# A nanobody on a J-domain: what does this surface ask of its binder?

Target, a DnaJ-domain-containing protein from Mucorineae (possibly one domain of it): MQSIFDLKKEEDLYSILNCVDSSTSEQIRTEYKRLALQHHPDKNSNSAQFDKIKAAYDILGDPAKRALYDRWKASGLIIPFSQFAQLGTHAQFIGNHYHLS

Starting nanobody, the first template: QVQLVESGGGLVRTGGSLRLSCAASGSVSDDDLFKWYRQAPGLQREWIATIVNKREVRYASSVEGRFTGSRENEETVYLYLNNLEPEDTAVYYCEVFVFRRNKNYWGQGTQVTVSS

Computed backbone of the complex, before any changes:
Amino acid sequence: MQSIFDLKKEEDLYSILNCVDSSTSEQIRTEYKRLALQHHPDKNSNSAQFDKIKAAYDILGDPAKRALYDRWKASGLIIPFSQFAQLGTHAQFIGNHYHLS
Amino acid sequence: QVQLVESGGGLVRTGGSLRLSCAASGSVSDDDLFKWYRQAPGLQREWIATIVNKREVRYASSVEGRFTGSRENEETVYLYLNNLEPEDTAVYYCEVFVFRRNKNYWGQGTQVTVSS
């Protein structure tokens, strides 16, 4: 069934933005604006939901960060994306040995 | 980057009116979100209005019916304060959320003082 290694699964940023990995940057931006307006912290907004949407767009709305996220997803590594992203500037030595997708 | 400058604050008597302006410099588009907040000394910042676009403005219940927000163009929004009361005394702040940059920017605020 599921292995214990599958238990460390981050929520998919594309799913957070109601998008797919083939979405264009324009489609992602359009959906983000819709979600931001829906969840914006007005009188009764859930600020945690807005923060989640904003954090997802911080990655997917930036072409370089999006490319890094897609590489992380394709890599199958069990480490968090935030940890993978920090390795990018230091881990060129290490990361080159693990890019076999 | 984006800079915001609020203006139009001042001293006004209870029942009076003011028009606040917020002017943005830099890259701001007409679908970016402008918001108005206020903060009295020692209190948390209070959301007042969100100017979604030229046709849609949302208001906090505490000011609905008295305050009117409008968007003149991409860079300029107004907040019309009517029937002012002493409890409306605060520093009023403009914020813009720029979608392309995924960042919000704040002005320095403009003081509104309502005397009895």

Q: Where does the template sit?

A: Mostly on a helical face of the target, plus the loop that follows it. That loop holds H40, P41 and D42, the HPD motif through which J-domains stimulate Hsp70 partners. In the starting model, the binder's D31, L33 and K35 (CDR1) meet the target's K33, L37 and H40. Its T50, V52 and R58 (CDR2) lie over L37 and D42, with framework W47 against D42 and K43. Its F97, F99 and N102 (CDR3) reach Y32, K33, A36, K54 and Y57. Binder residues are numbered sequentially along the chain, not by an antibody scheme.

Q: How are candidates judged?

A: Every complex here is a computer model, and every verdict on binding is a prediction made from such models, not a measurement. A candidate that is predicted to beat the template replaces it.

## 1. N53S/E56L

Q: What if two CDR2 residues change together, N53 to serine and E56 to leucine?

A: Predicted affinity falls, so the template stays. Neither N53 nor E56 has a steady contact with the target, and neither replacement can be placed reliably in the model. The contacts therefore don't explain the loss, and the pair doesn't show which change matters.

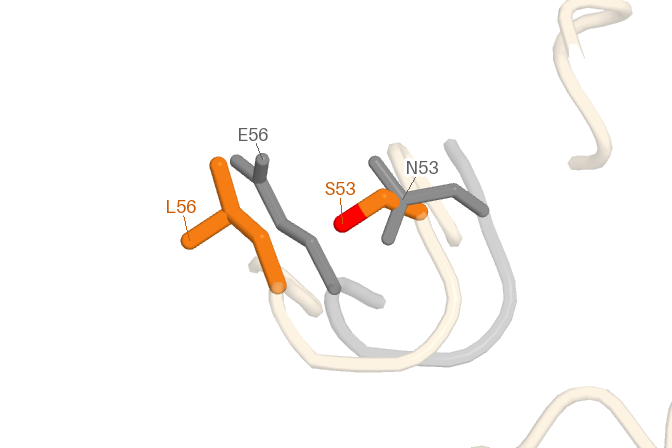
N53S/E56L, with the old side chains in gray and the new ones in orange; target residues would be blue, but none is close enough to be drawn. Only one of the repeated predictions is pictured each time, with dashes for its possible hydrogen bonds; a bond that most other predictions lack is treated as absent in the text.

## 2. R58K/F99Y

Q: What if CDR2's R58 becomes lysine while CDR3's F99 becomes tyrosine?

A: The modelled interface deteriorates, and the template is kept. R58 hydrogen-bonds to the backbone of the target's L37 and forms a salt bridge with D42; F99 lies against Y32, K33 and A36. Neither new side chain has a dependable position. Lysine keeps the positive charge, so charge alone can't account for the result. Tyrosine's added hydroxyl may suit F99's largely hydrophobic role less well, but the two effects can't be separated.

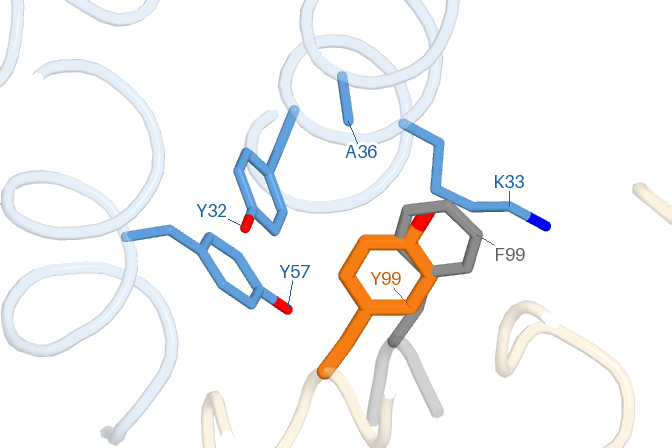
F99Y, with the target's Y32, K33, A36 and Y57.

## 3. F99H

Q: What if F99 alone becomes histidine?

A: This candidate is expected to reduce affinity, and the template carries on unchanged. With a single change, the loss belongs to position 99. Phenylalanine packs against the target's Y32, K33 and A36, whereas the model can't settle where histidine goes. Histidine is also aromatic but more polar, which probably makes it a poorer partner for this patch.

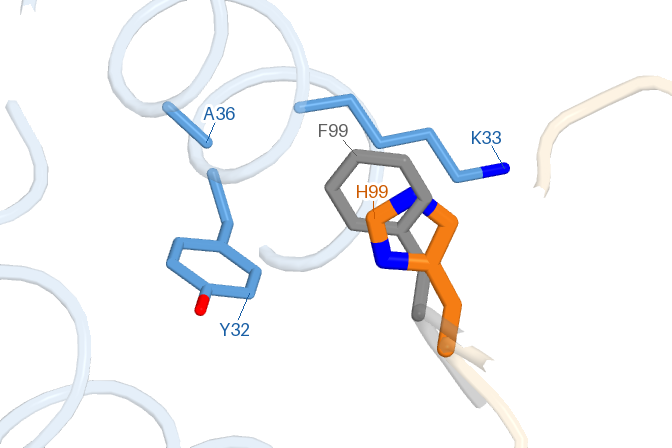
F99H laid onto the earlier design's pose, with the target's Y32, K33 and A36.

## 4. V28I/R58K

Q: What if CDR1's V28 becomes isoleucine and R58 becomes lysine?

A: Predicted affinity decreases, and neither change is adopted. V28 has no steady contact with the target, while R58 holds the L37 backbone and D42. Both replacements are modelled without a trustworthy position. Losing arginine's contacts may contribute, but R58K has again arrived with a partner, so its own effect remains unproven.

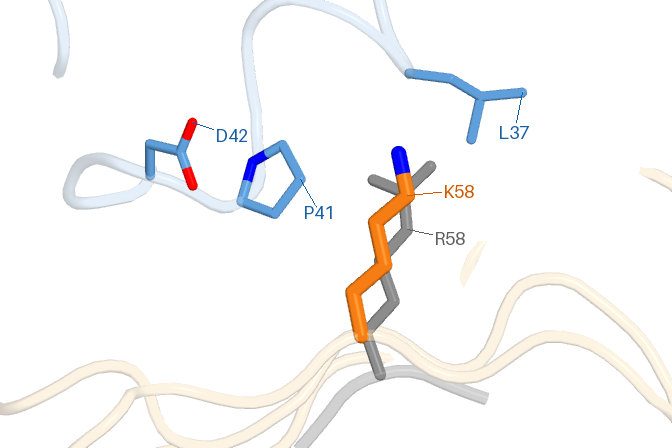
R58K, with the target's L37, P41 and D42.

## 5. F97L

Q: What if CDR3's F97 becomes leucine?

A: The modelled interface improves, and F97L enters the template. Oddly, the local contact weakens: F97 packs on the target's K54, while L97 only grazes Y32, A36 and K54. The whole pose shifts, however. L33 now also packs on A36, D31's backbone hydrogen-bonds to K33, and K35 trades its contacts with H40 for a hydrogen bond to the backbone of H39. The smaller side chain may permit this rearrangement, though the contacts don't prove it.

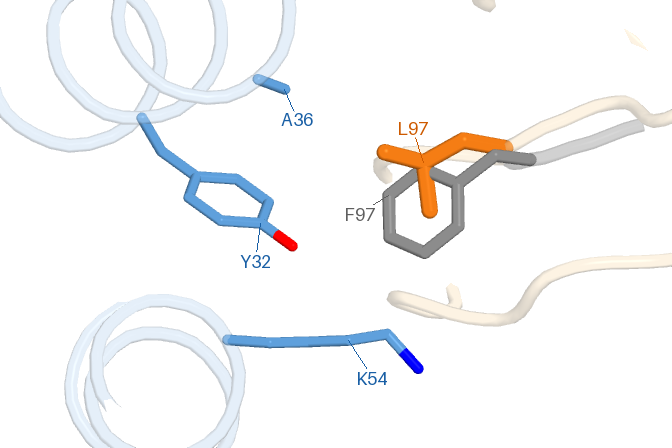
F97L, with the target's Y32, A36 and K54.

## 6. R100D/N104Q

Q: What if two more CDR3 residues change, R100 to aspartate and N104 to glutamine?

A: Predicted affinity rises, and both changes join the template. R100 has no steady contact, but D100 forms a salt bridge with the target's R29. At 104, asparagine's hydrogen bond to K54 gives way to glutamine packing on the same lysine. D31's backbone hydrogen bond to K33 is lost. Swapping a positive charge for a negative one near R29 is a likely source of the gain, but N104Q may share the credit.

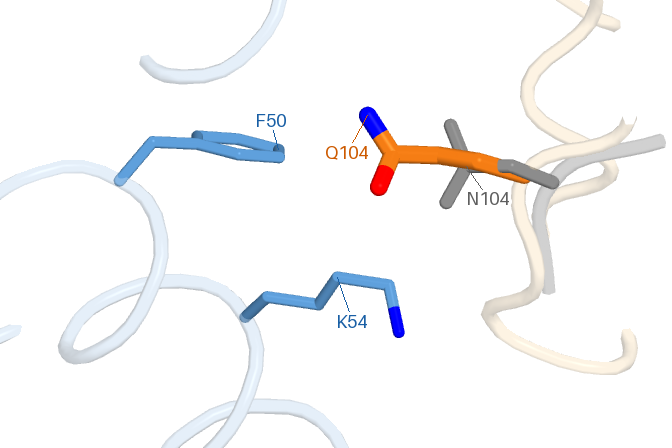
N104Q, with the target's F50 and K54.

## 7. L33M/K35F

Q: What if CDR1 changes at two places, L33 to methionine and K35 to phenylalanine?

A: This candidate is expected to reduce affinity, so the template holds. M33 keeps its contact with the target's L37 but exchanges A36 for K33. K35 hydrogen-bonds to the backbone of A36 and H39; F35 packs on H40 instead. There are gains nearby, including a hydrogen bond from Y37 to H40, yet they don't appear to compensate. Phenylalanine's side chain can't form lysine's hydrogen bonds, a plausible cost, though the methionine may matter too.

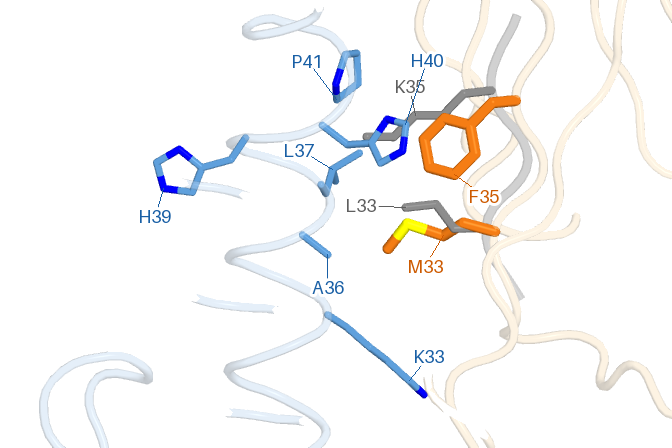
L33M/K35F, with the target's K33, A36, L37, H39, H40 and P41.

## 8. L33V

Q: What if L33 alone becomes valine?

A: Predicted affinity falls, and leucine stays in the template. Here the model gives a clear picture: L33 packs on both A36 and L37 of the target, while V33 reaches only L37. Valine is the smaller side chain, so it probably fills this hydrophobic spot less completely.

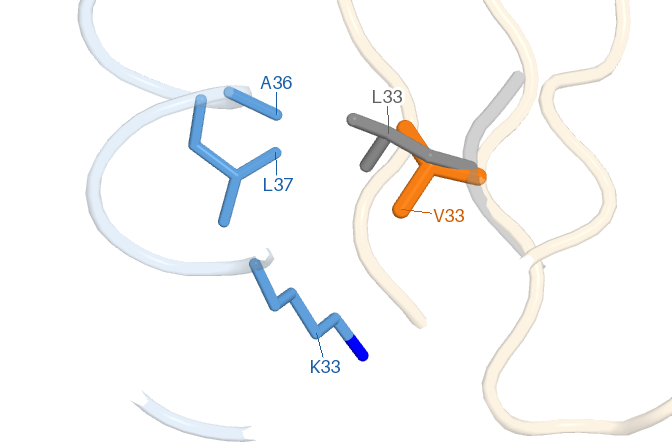
L33V, with the target's K33, A36 and L37.

## 9. D31I/L33R

Q: What if CDR1's D31 becomes isoleucine and L33 becomes arginine?

A: The modelled interface deteriorates severely, and the template is untouched. D31 forms salt bridges with the target's R29 and K33, and L33 packs on A36 and L37. Neither replacement can be positioned with confidence. The pair removes a negative charge and adds a positive one beside a basic stretch of the target, which likely hurts, but the share of each change is unknown.

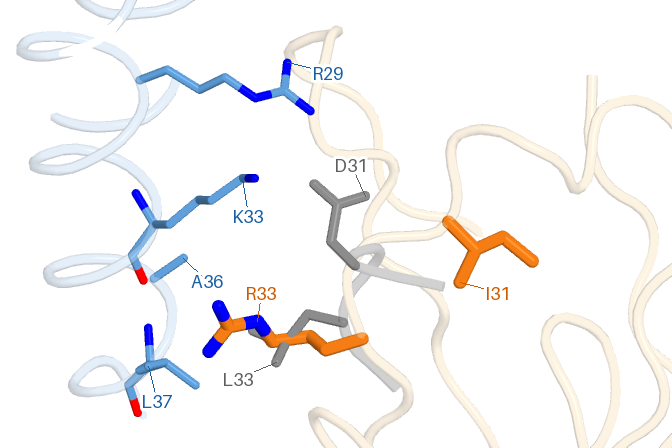
D31I/L33R laid onto the earlier design's pose, with the target's R29, K33, A36 and L37.

## 10. T50Y/L97F

Q: What if CDR2's T50 becomes tyrosine while L97 returns to phenylalanine?

A: Predicted affinity drops steeply, and both residues stay as they are. T50 lightly touches the target's L37 and H40; L97 brushes Y32, A36 and F50. The bulkier aromatic replacements have no reliable placement. Size may be the problem, and the result is consistent with the earlier gain from F97L, but the test doesn't separate the two positions.

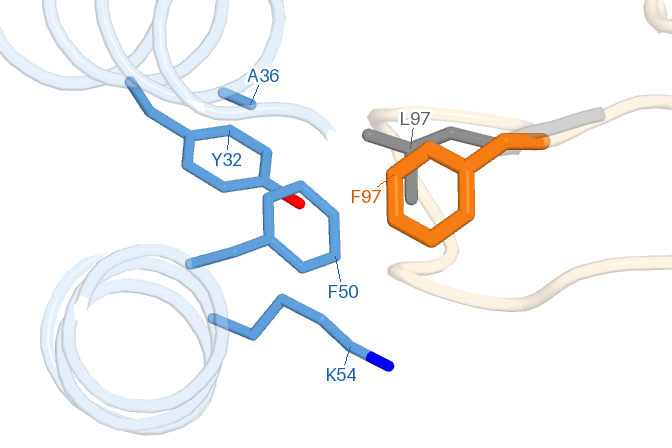
L97F, with the target's Y32, A36, F50 and K54.

## 11. L33V/R58F

Q: What if L33 becomes valine again, this time with R58 changed to phenylalanine?

A: This is expected to reduce affinity greatly, and the template remains. L33 packs on A36 and L37, whereas R58 now makes only faint contact with L37. Neither new side chain is placed convincingly. L33V is already predicted to be harmful alone, so R58F may add to the damage, but R58's weak contact offers little explanation.

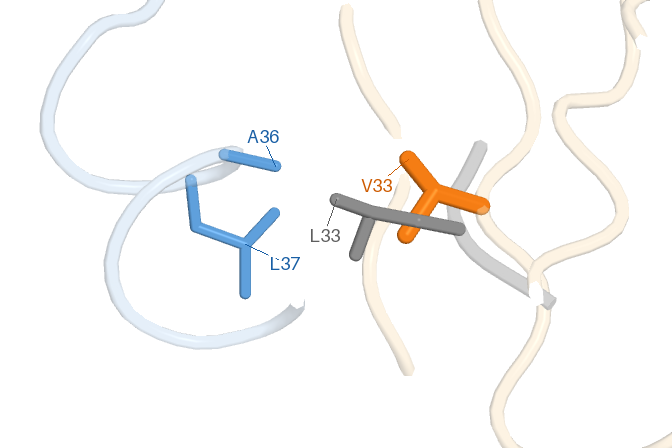
L33V, with the target's A36 and L37.

## 12. L97V/D100E

Q: What if L97 becomes valine and D100 becomes glutamate?

A: The modelled interface worsens markedly, so neither change is kept. L97 touches the target's Y32, A36 and F50 only lightly, while D100 holds R29 through a salt bridge. Both new positions are uncertain. Glutamate has the same charge as aspartate but is longer, so charge alone may not be enough here. The valine could equally be responsible.

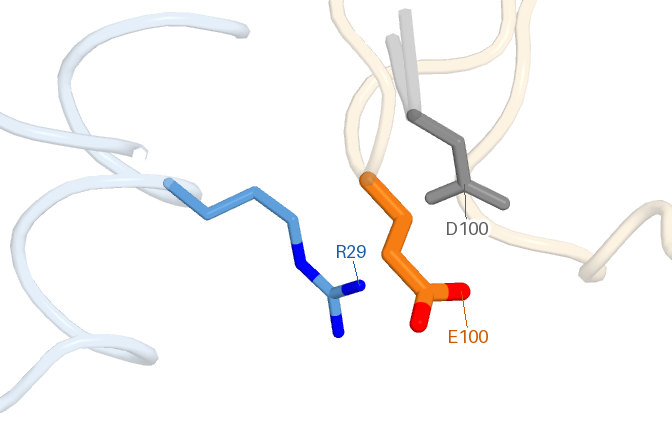
D100E, with the target's R29.

## 13. V52R/N102D

Q: What if CDR2's V52 becomes arginine and CDR3's N102 becomes aspartate?

A: Predicted affinity decreases strongly, and the template survives. V52 packs on the target's L37. N102 does much more: it packs on Y32, K54 and Y57, its side chain hydrogen-bonds to Y32 and to the backbone of K54, and its own backbone hydrogen-bonds to K54. Neither replacement has a dependable pose. Each puts a charge where a neutral side chain was, a possible shared fault.

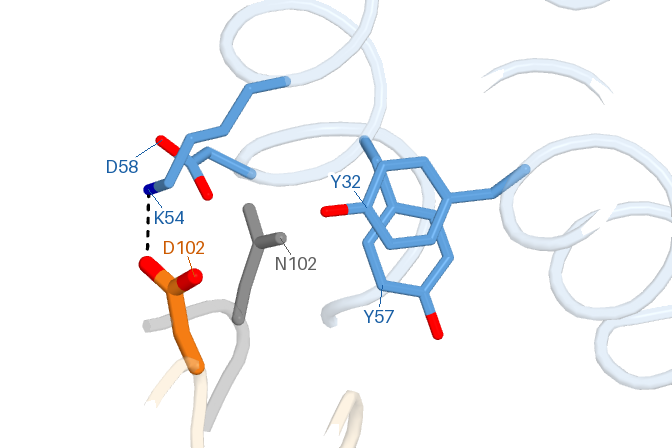
N102D, with the target's Y32, K54, Y57 and D58.

## 14. F99L/N102F

Q: What if F99 becomes leucine and N102 becomes phenylalanine?

A: A large loss of affinity is predicted, and the template doesn't move. F99's packing on Y32, K33 and A36 and N102's hydrogen-bonded cluster around Y32 and K54 are both put at risk, and the model can't place either substitute firmly. Phenylalanine's side chain can't make asparagine's hydrogen bonds, which probably counts against it. The contribution of F99L is unresolved.

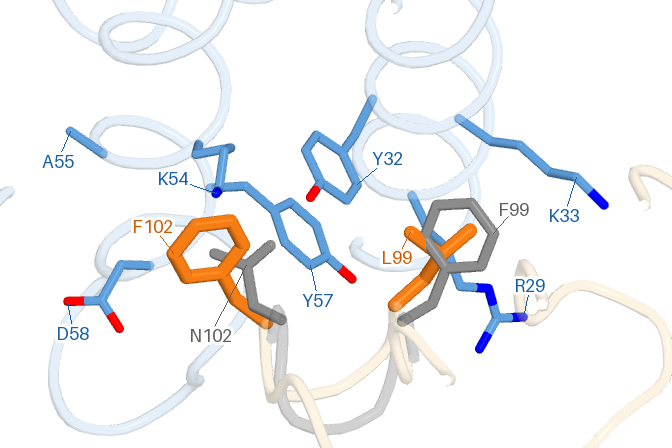
F99L/N102F, with the target's R29, Y32, K33, K54, A55, Y57 and D58.

## 15. N102M

Q: What if N102 alone becomes methionine?

A: Predicted affinity falls heavily, so asparagine stays. This single change ties a large loss to position 102 itself. Asparagine both packs on the target's Y32, K54 and Y57 and hydrogen-bonds there; methionine's position is unclear. Its nonpolar side chain is a poor substitute for an amide, the likeliest reason for the drop.

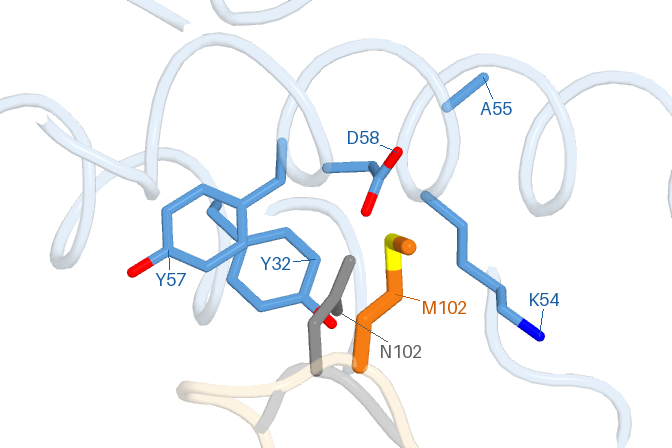
N102M, with the target's Y32, K54, A55, Y57 and D58.

## 16. D31Y

Q: What if D31 alone becomes tyrosine?

A: The modelled interface deteriorates badly, and aspartate keeps its place. D31 forms salt bridges with the target's R29 and K33, while Y31 has no well-defined position. Tyrosine lacks the negative charge that pairs with these two basic residues, which probably explains much of the loss.

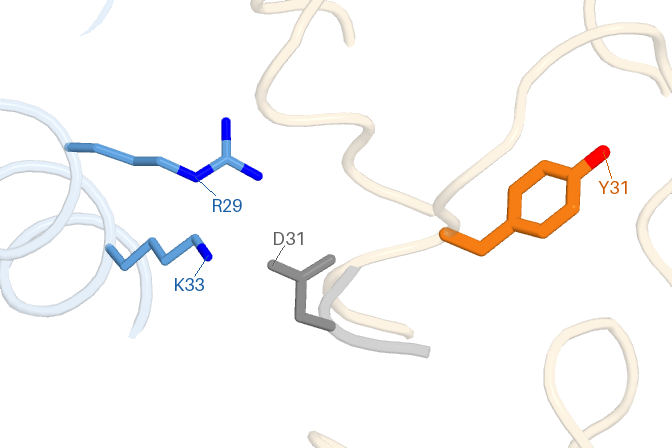
D31Y laid onto the earlier design's pose, with the target's R29 and K33.

## 17. K35I/D100Y

Q: What if K35 becomes isoleucine and D100 becomes tyrosine?

A: This candidate is expected to reduce affinity dramatically, leaving the template in force. K35's hydrogen bonds to the backbone of A36 and H39 are replaced by I35 packing on H40, and Y100 loses the salt bridge to R29 without finding a steady contact. The pose shifts, and L33 gives up A36. Two polar anchors disappear at once, a probable cause, though their shares can't be divided.

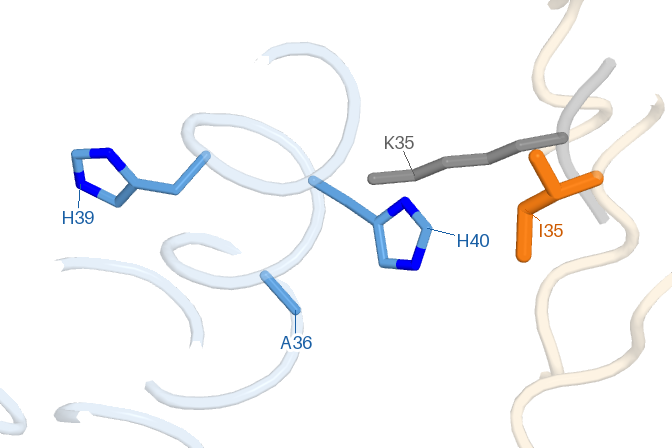
K35I, with the target's A36, H39 and H40.

## 18. F99L/N102G

Q: What if F99 becomes leucine and N102 becomes glycine?

A: Predicted affinity plunges, and the template is retained. F99 packs on Y32, K33 and A36, and N102 anchors the loop at Y32, K54 and Y57. The modelled positions of both replacements are unreliable. Glycine has no side chain with which to replace asparagine's contacts, so a loss is unsurprising, but F99L again clouds the attribution.

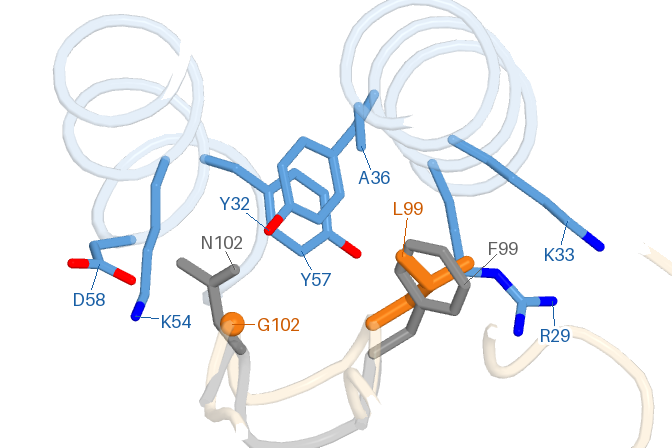
F99L/N102G, with the target's R29, Y32, K33, A36, K54, Y57 and D58.

## 19. T50V/R101T

Q: What if CDR2's T50 becomes valine and CDR3's R101 becomes threonine?

A: Predicted affinity increases, and both changes enter the template. T50 only skims the target's L37 and H40, whereas V50 packs on H40. Nearby, K35 gains a hydrogen bond to H40 and packs on it, and L97 now packs on Y32. Residue 101 has no steady contact before or after. Valine's less polar side chain may suit the spot beside H40, but R101T can't be ruled out as a contributor.

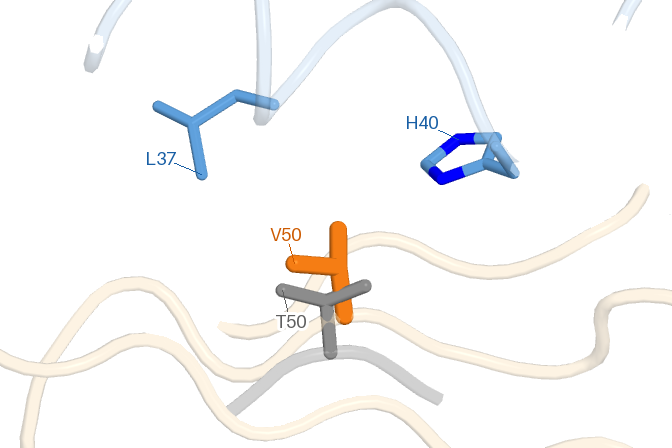
T50V, with the target's L37 and H40.

## The best design

Q: Which design stands at the end?

A: The template carrying T50V, F97L, R100D, R101T and N104Q. Its predicted affinity is far above that of the starting nanobody, though the model of its interface earns only moderate confidence.

Best design: QVQLVESGGGLVRTGGSLRLSCAASGSVSDDDLFKWYRQAPGLQREWIAVIVNKREVRYASSVEGRFTGSRENEETVYLYLNNLEPEDTAVYYCEVLVFDTNKQYWGQGTQVTVSS

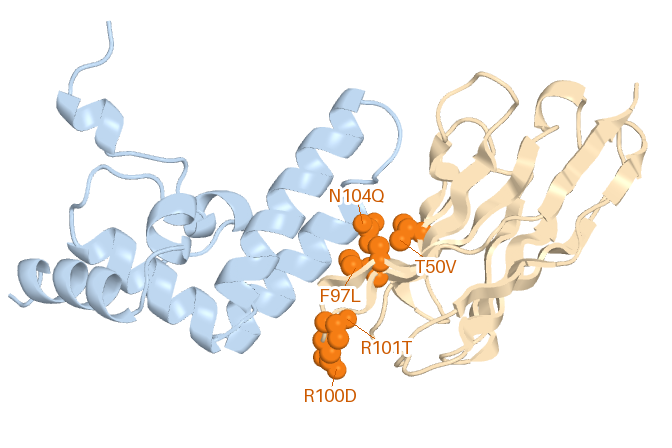
The whole complex, with the target in pale blue, the binder in pale orange, and the side chains that differ from the start as orange spheres.

## What this target wants from a binder

Q: Which positions carry the interface, and what do they need?

A: The predictions favor negative charge facing the target's basic R29 and K33. Aspartate at 31 has the firmest support, since D31Y alone is costly. Aspartate at 100 arrived in a successful pair, and both pairs that replaced it fared much worse.

The hydrophobic centre favors leucine at 33, against A36 and L37; valine alone is predicted to be worse. Phenylalanine is favored at 99, against Y32 and K33, where histidine alone loses. Leucine at 97 beats phenylalanine in a direct test.

Asparagine at 102 looks like a central anchor, combining packing with hydrogen bonds around Y32, K54 and Y57. Methionine alone costs much there, and every pair that changed it also did badly.

Around the HPD loop, lysine at 35 and valine at 50 both engage H40, but their support comes only from paired changes. The same doubt applies to glutamine at 104, valine at 52 and arginine at 58.

Q: What is best avoided?

A: The predictions speak against removing the acid at 31, trimming leucine 33, making residue 99 more polar, or giving up the amide at 102. Bulky aromatics at 50 and 97 together also look unfavorable. Finally, a residue without a visible contact isn't automatically free to change: N53S/E56L touched nothing steady, yet was still predicted to be worse.